# Designing a nanobody against CutA

The target is the bacterial divalent-cation tolerance protein CutA.

Target sequence: MKKNLYQLVLTTCPDSASAERIARALVTDRLAACVNILPIAQSIYVWKGKVESAAEQLLLIKSRTRAFGAIEKRVLGLHPYELPELIAVPITDGLADYLSWLRNPDKTR

Starting nanobody, numbered sequentially along its chain: QVQLVESGGGMVQPGGSLRLSCAASGFTFSKKDMSWVRRAPGKGPEWVSTINFTGEYTSYADSVKGRFTISRDNAKNTLYLQMNSLKPEDTALYYCARLFRMKSQVEYLHWGQGTQVTVSS

Backbone model:
């Protein structure tokens, strides 16, 4: 059965300081259970008709789908870019116990 | 019409302080990133500081780190620059600018008229 209860949200940052600040804020606020930071990313993109390049860090934000609006607000408030990359893809399947943890990371065991 | 009006400049001795203000109108200030840029006599523009629309992200040129503080009051549509420990090399015309940044691309979409800061004995 396909369920769209969980999502992977992607954003990129220009440096480690901004990436870590955003990641920590999302986890501290419980908007995401986990954020992976990939510290070496190259973005190739179009700007004013030309292909440009930027060195960035990629954040993989794992959360409930319903948290997107709150994640968006928190990310925009901390982000050094006025127009950051901020997109979501559904998590279509996963290890059941891991997805249970994403739903409630504060559970006692 | 977008307007950015700087104020608070003047003459000050080395080591002194000034607080610049920039009154913004004609756009949704609370949703736009802002910068201070300065132009010394005979020089091109030099970026000084940037603040994002919430005020939670700030950055500074190395030449002013620890001495200048950028801030904003979104309720008053006003951008500020607190300048402490001023040096003669800080003498310049200071501009408020509306910033747009995407990845490595930075554009200053609107500029004010500038306010003069002169640091001399």

Every structure here is predicted, and every effect on binding is computed from those models rather than measured.

## Design 1

Would Leu99→Tyr, in the binder's CDR3 loop, be likely to compromise its hold on the target?

Result: Unlikely; the hold is predicted to tighten.

Leu99 only grazes target Glu82, and the larger tyrosine brushes both Glu82 and Pro80. Such light contacts do not clearly explain the gain. This design becomes the incumbent, the best so far and the base for further substitutions.

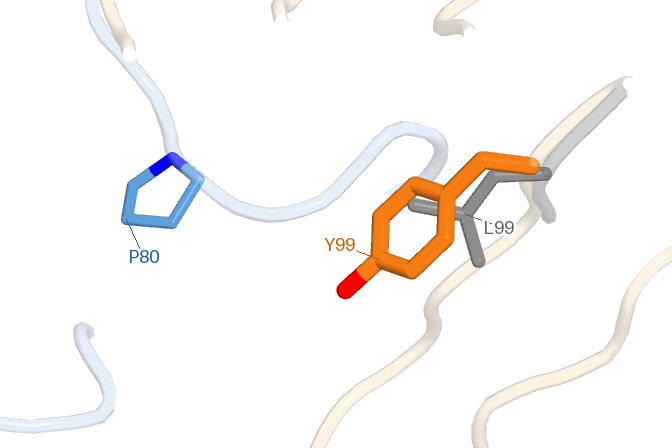
Leu99→Tyr beside target Pro80, with the old side chain gray, the new one orange and the target's residues blue. Throughout, dashed lines are the polar contacts of just the one model drawn; the discussion ignores those that don't recur across predictions.

## Design 2

With Asn52→Gln in CDR2 and Arg101→Asn in CDR3, does the binder become less sticky toward the target?

Result: Yes, it is predicted to be far less sticky.

The longer amide at position 52 shifts its hydrogen bond from the backbone of target Gly77 to that of Leu76. Asn101 keeps the backbone pairing with target Glu82 and Leu83 and adds hydrogen bonds to the Pro80 and Glu82 backbones, but loses arginine's packing against Pro14. Either substitution could be responsible, and neither is kept.

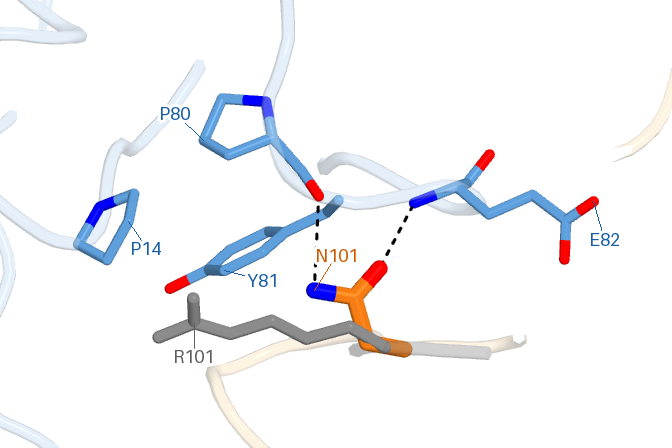
Arg101→Asn among target Pro14, Pro80, Tyr81 and Glu82.

## Design 3

Relative to the incumbent, would Phe53→Arg and Glu56→Leu, both in CDR2, be expected to raise or lower binding?

Result: Raise it, most likely.

Phe53 rests against target Leu76 and Gly77; arginine keeps the Leu76 contact and donates a hydrogen bond to the Glu82 backbone. Leu56 gives up a salt bridge to target Arg74 and, in this model, a backbone hydrogen bond to Arg21, but still lies against Leu78, a plausible partner for a nonpolar side chain. The credit cannot be divided, and both substitutions join the incumbent.

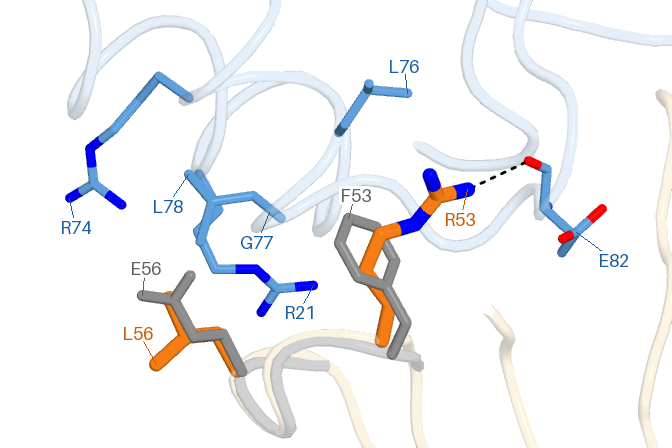
Phe53→Arg and Glu56→Leu with target Arg21, Arg74, Leu76, Leu78 and Glu82.

## Design 4

Does Lys103→Phe, in CDR3, improve or worsen binding?

Result: It is predicted to worsen it.

Lys103 lays its hydrocarbon stem along target Ser43, Tyr45 and Glu56, while its charged tip hydrogen-bonds to Thr12 and forms salt bridges with the target's Glu56 and Glu85. Phenylalanine preserves the packing but none of the polar bonds, which suggests that filling this acidic site is not enough. The incumbent stands.

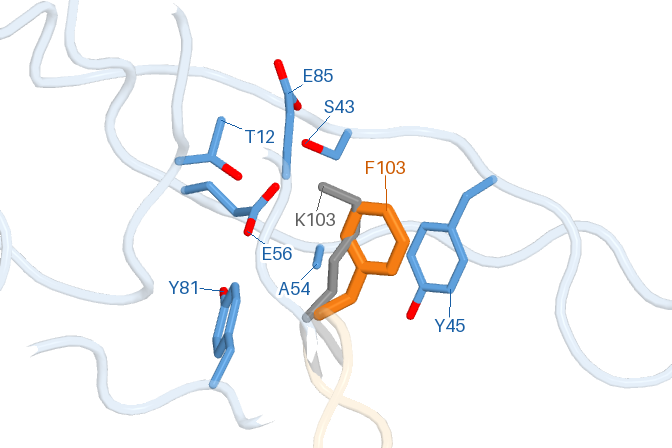
Lys103→Phe among target Thr12, Ser43, Tyr45, Glu56 and Glu85.

## Design 5

Is the variant with Arg101→Trp in CDR3 predicted to be the better binder?

Result: No, it is predicted to be much worse.

Tryptophan adds target Pro80 to the existing packing against Pro14 and Tyr81, but the backbone hydrogen bond to Leu83 disappears. Binder Glu107 also slips off target Trp47. The bulky ring may unsettle the loop more than its added contact repays, and Arg101 stays.

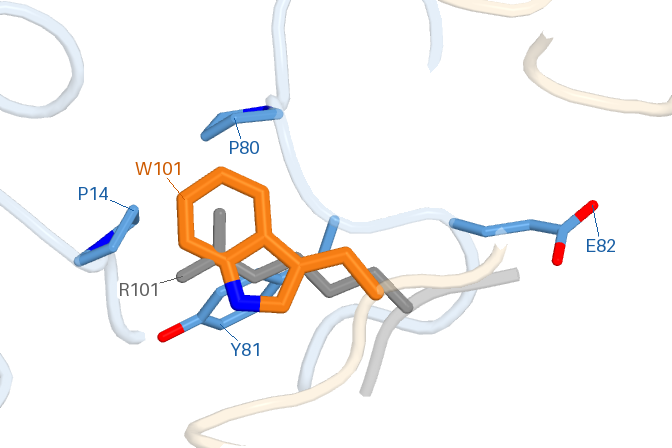
Arg101→Trp beside target Pro14, Pro80, Tyr81 and Glu82.

## Design 6

Would Gln105→Met, in CDR3, be likely to loosen the binder's grip?

Result: Yes, a weaker grip is predicted.

Gln105 both packs against and hydrogen-bonds to target Tyr45 and Trp47. Methionine keeps the packing and reaches target Glu52, but makes neither bond. These aromatic residues apparently reward a partner that offers polar groups as well as surface. The incumbent keeps its glutamine.

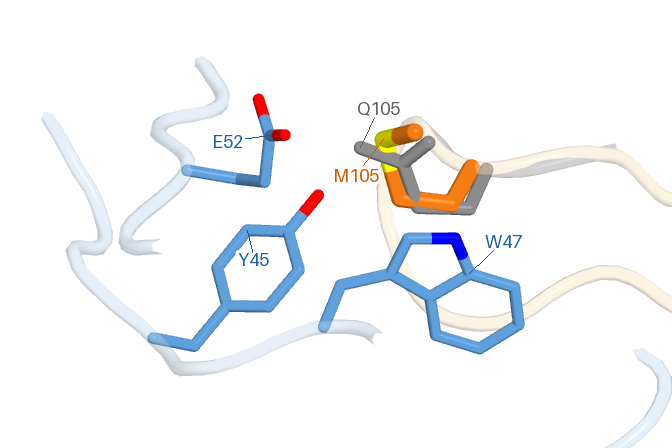
Gln105→Met with target Tyr45, Trp47 and Glu52.

## Design 7

With Lys103→Ala and Ser104→Tyr, neighbours in CDR3, does the binder lose stickiness?

Result: Yes, the predicted loss is large.

Alanine retains only the contact with target Tyr45, forfeiting lysine's salt bridges and hydrogen bond. Tyr104 trades serine's bond to target Tyr45 for packing around Pro14, Ala54 and Ala55 and bonds to the Pro14 and Ala55 backbones. Given Design 4, the missing lysine is a reasonable suspect, though tyrosine may contribute. Both substitutions are dropped.

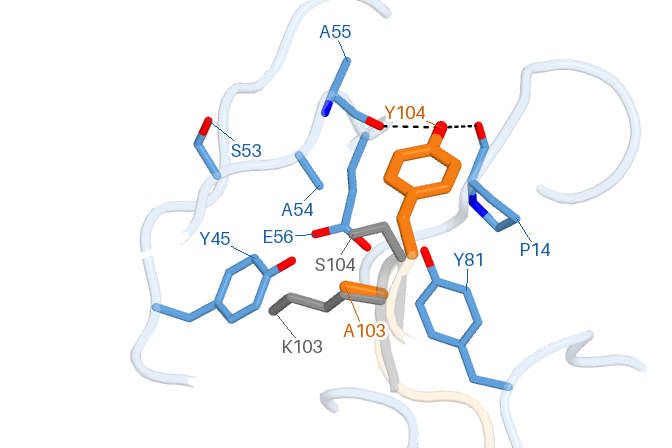
Lys103→Ala and Ser104→Tyr near target Pro14, Tyr45, Ala54, Ala55 and Glu56.

## Design 8

Should we expect Thr54→Gln, in CDR2, to raise or lower binding relative to the incumbent?

Result: Lower it sharply, the prediction says.

Thr54 sits against target Gly77 and hydrogen-bonds to its backbone. Glutamine still touches Gly77 but bonds to the backbone of target Lys73 instead, and binder Asn52 loses its bond to target His79. A short polar side chain seems better matched to backbone lying this close. Thr54 remains.

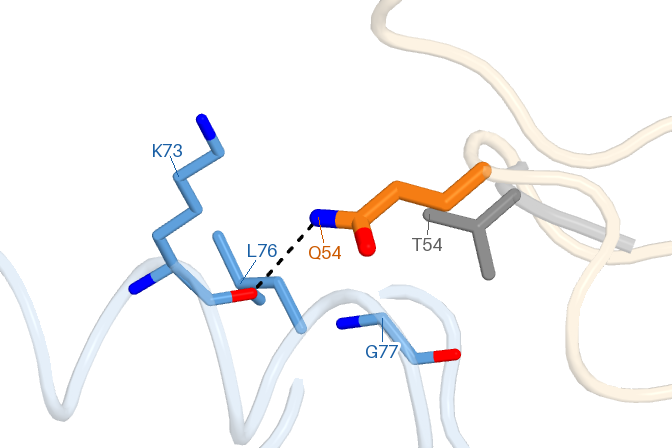
Thr54→Gln beside target Lys73, Leu76 and Gly77.

## Design 9

Can you tell whether Arg53→Glu in CDR2, together with Met102→Gln in CDR3, improves or worsens binding?

Result: The pair greatly worsens predicted binding.

In the incumbent, Arg53 bonds to the backbone of target Glu82, and Met102 nestles among target Tyr45, Trp47 and Leu83. The variant cannot be placed reliably on the target, so there are no new contacts to interpret. An acid near Glu82 and a polar amide in a hydrophobic patch could each be costly. Neither is adopted.

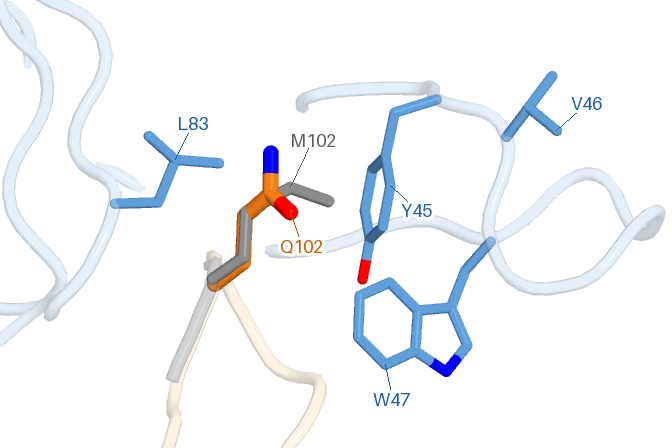
Met102→Gln with target Tyr45, Val46, Trp47 and Leu83.

## Design 10

Do Lys31→Asn in CDR1 and Asn52→Leu in CDR2 make the better binder?

Result: No, they are predicted to make a far worse one.

Position 31 loses only a glancing contact with target Glu82. Leu52 packs against target Leu78 and Pro80, but cannot replace asparagine's hydrogen bonds to the Gly77 and His79 backbones. Together with Design 2, this suggests that asparagine's length and polarity both matter, although neither design isolates it. The incumbent is unchanged.

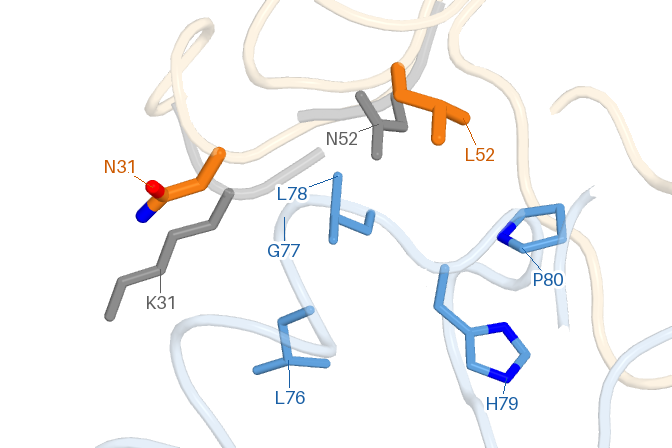
Lys31→Asn and Asn52→Leu with the target stretch from Leu76 to Pro80.

## Design 11

Would Lys103→Leu, in CDR3, be likely to compromise the hold?

Result: Yes, the modelled hold weakens severely.

Leucine touches the target's Tyr45 and Glu56 but, like phenylalanine, loses the salt bridges and the bond to target Thr12. It also misses target Ser43, which phenylalanine reaches, perhaps one reason for the steeper fall. Lys103 is retained.

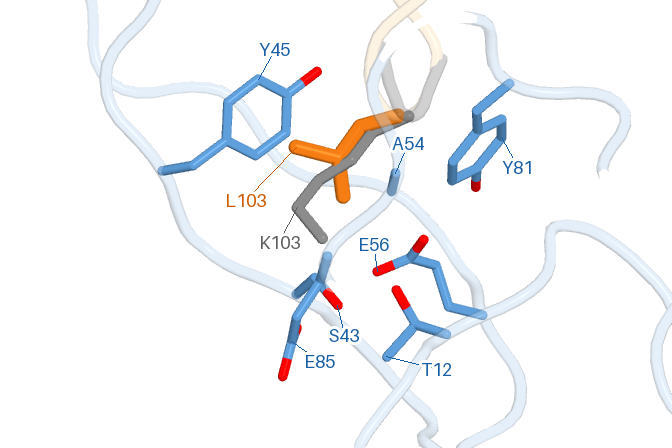
Lys103→Leu among target Thr12, Ser43, Tyr45, Glu56 and Glu85.

## Design 12

With Phe100→Asn and Lys103→His, both in CDR3, is the binder less sticky?

Result: Yes, much less sticky by prediction.

Phe100 presses against target Trp47, Glu82 and Leu83, which the smaller asparagine only skims. His103 hydrogen-bonds to target Glu56 but, being shorter than lysine and mostly neutral, replaces neither salt bridge. Lost packing and lost charge may both count, and the pair is discarded.

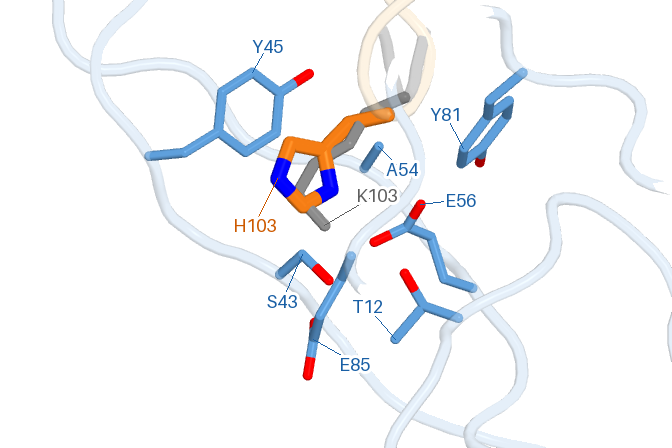
Lys103→His near target Tyr45, Glu56, Tyr81 and Glu85.

## Design 13

Compared with the incumbent, would Tyr57→Asp in CDR2 be expected to raise or lower binding?

Result: Lower it, most likely.

Tyr57 lies against target Pro80. Aspartate keeps that contact and adds a salt bridge to target Arg21, so the contacts alone do not explain the decline. Possibly an aromatic ring covers proline better, or the bridge does not repay the cost of stripping water from its charges. Tyr57 stays.

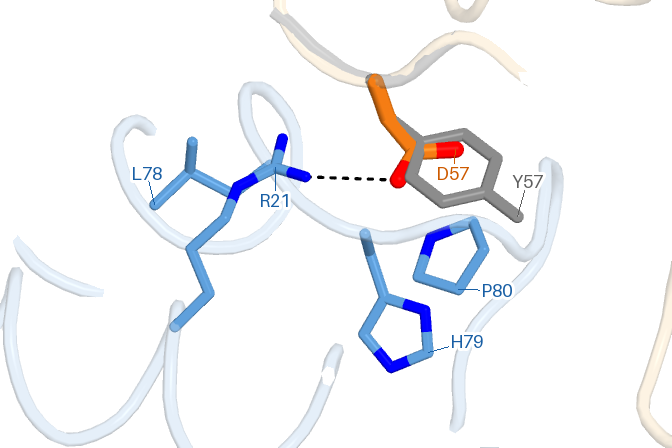
Tyr57→Asp with target Arg21, Leu78, His79 and Pro80.

## Design 14

Does combining Arg53→Trp in CDR2 with Lys103→Phe in CDR3 improve or worsen binding?

Result: It worsens computed binding by a wide margin.

Phe103 again packs without lysine's polar bonds. Trp53 rests on target Leu76 and Gly77, bonding to the Leu76 backbone instead of that of Glu82. Because Lys103→Phe alone costs less in Design 4, tryptophan appears to add a penalty, at least in this pairing. The incumbent holds.

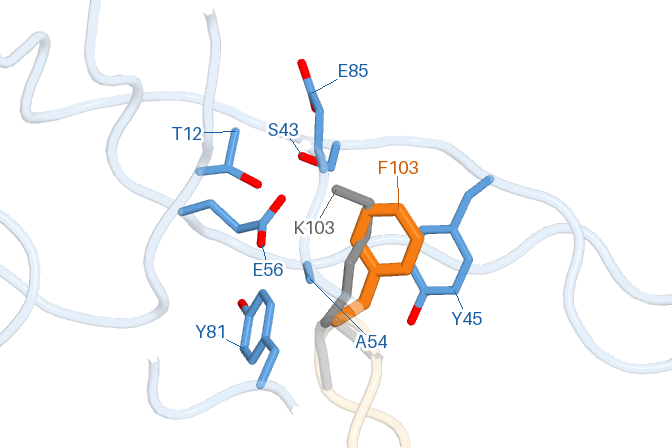
Lys103→Phe beside target Ser43, Tyr45, Glu56 and Glu85.

## Design 15

Is the variant with Met102→Phe in CDR3 predicted to be the better binder?

Result: No, it is predicted to be comparable.

Both side chains pack against target Tyr45, Trp47 and Leu83. This patch seems to accept either a flexible or an aromatic hydrophobic group. With no clear gain, the incumbent keeps methionine.

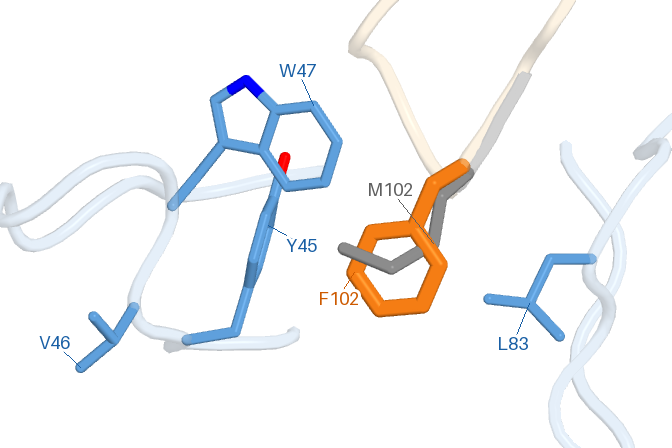
Met102→Phe among target Tyr45, Val46, Trp47 and Leu83.

## Design 16

Would Asp33→Gly in CDR1 and Ser104→Ala in CDR3 be likely to weaken the hold?

Result: Unlikely; a firmer hold is predicted.

Asp33 sits against target Glu82, acid beside acid, whereas glycine hardly reaches it. Ala104 surrenders serine's hydrogen bond to target Tyr45 and only brushes Tyr45 and Ala54, while binder Leu56 gains contact with target Gly77. Relief of charge repulsion is a plausible explanation, though neither substitution is tested alone. Both enter the incumbent.

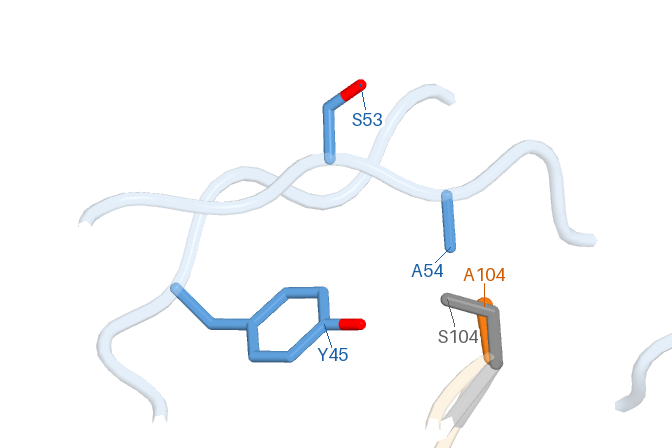
Ser104→Ala beside target Tyr45, Ser53 and Ala54.

## Design 17

With Gly33→Lys in CDR1 and Phe100→Ser in CDR3, does the binder become less sticky?

Result: Yes, it is expected to be far less sticky.

No trustworthy arrangement of the complex emerges, so any explanation rests on the old contacts. Serine is probably too small to reproduce phenylalanine's packing against target Trp47, Glu82 and Leu83, echoing Design 12. Lysine might complement target Glu82, but could equally crowd a spot where glycine takes almost no room. Neither substitution is carried forward.

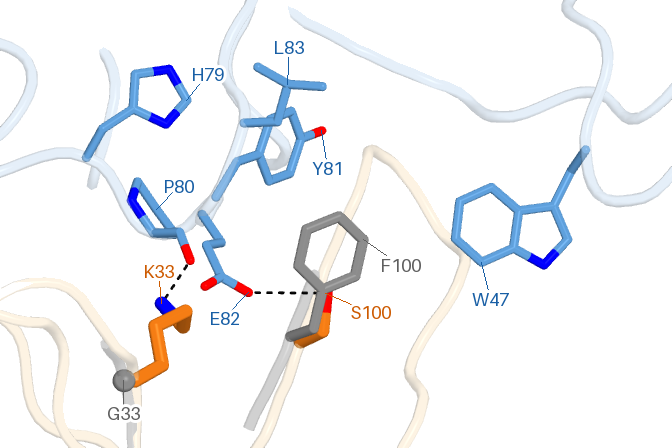
Gly33→Lys and Phe100→Ser with target Trp47, Pro80, Glu82 and Leu83.

## The best design and what CutA wants

Design 16 is the overall best, carrying Asp33→Gly, Phe53→Arg, Glu56→Leu, Leu99→Tyr and Ser104→Ala. It is predicted to bind far better than the starting nanobody, and its interface is modelled with confidence.

Final sequence: QVQLVESGGGMVQPGGSLRLSCAASGFTFSKKGMSWVRRAPGKGPEWVSTINRTGLYTSYADSVKGRFTISRDNAKNTLYLQMNSLKPEDTALYYCARYFRMKAQVEYLHWGQGTQVTVSS

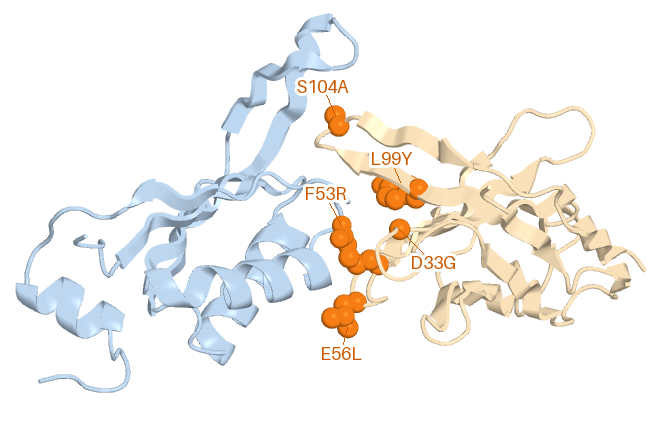
The whole final complex, with the target pale blue, the binder pale orange and the side chains that differ from the start as orange spheres.

In CDR3, the predictions favor a long, positively charged side chain at position 103, where lysine reaches the target's Glu56 and Glu85. They favor hydrophobic bulk against target Trp47 and Leu83, supplied by Phe100 and by methionine or phenylalanine at 102. Binder Arg101 pairs its backbone with the target's, and Gln105 offers hydrogen bonds to target Tyr45 and Trp47. Tyrosine is preferred to leucine at 99.

In CDR2, they favor short polar residues, Asn52 and Thr54, against the target backbone around Gly77, and Tyr57 against target Pro80. Binder Arg53 with Leu56, and the small Gly33 with Ala104, are supported only as pairs.

The predictions argue against nonpolar replacements at binder positions 103 and 105, tryptophan at 101 and glutamine at 54. Less directly, they discourage small polar residues at 100 and an acid at 33 beside target Glu82. A new salt bridge or extra packing is no assurance of better predicted binding, so weigh it against what the old side chain provides.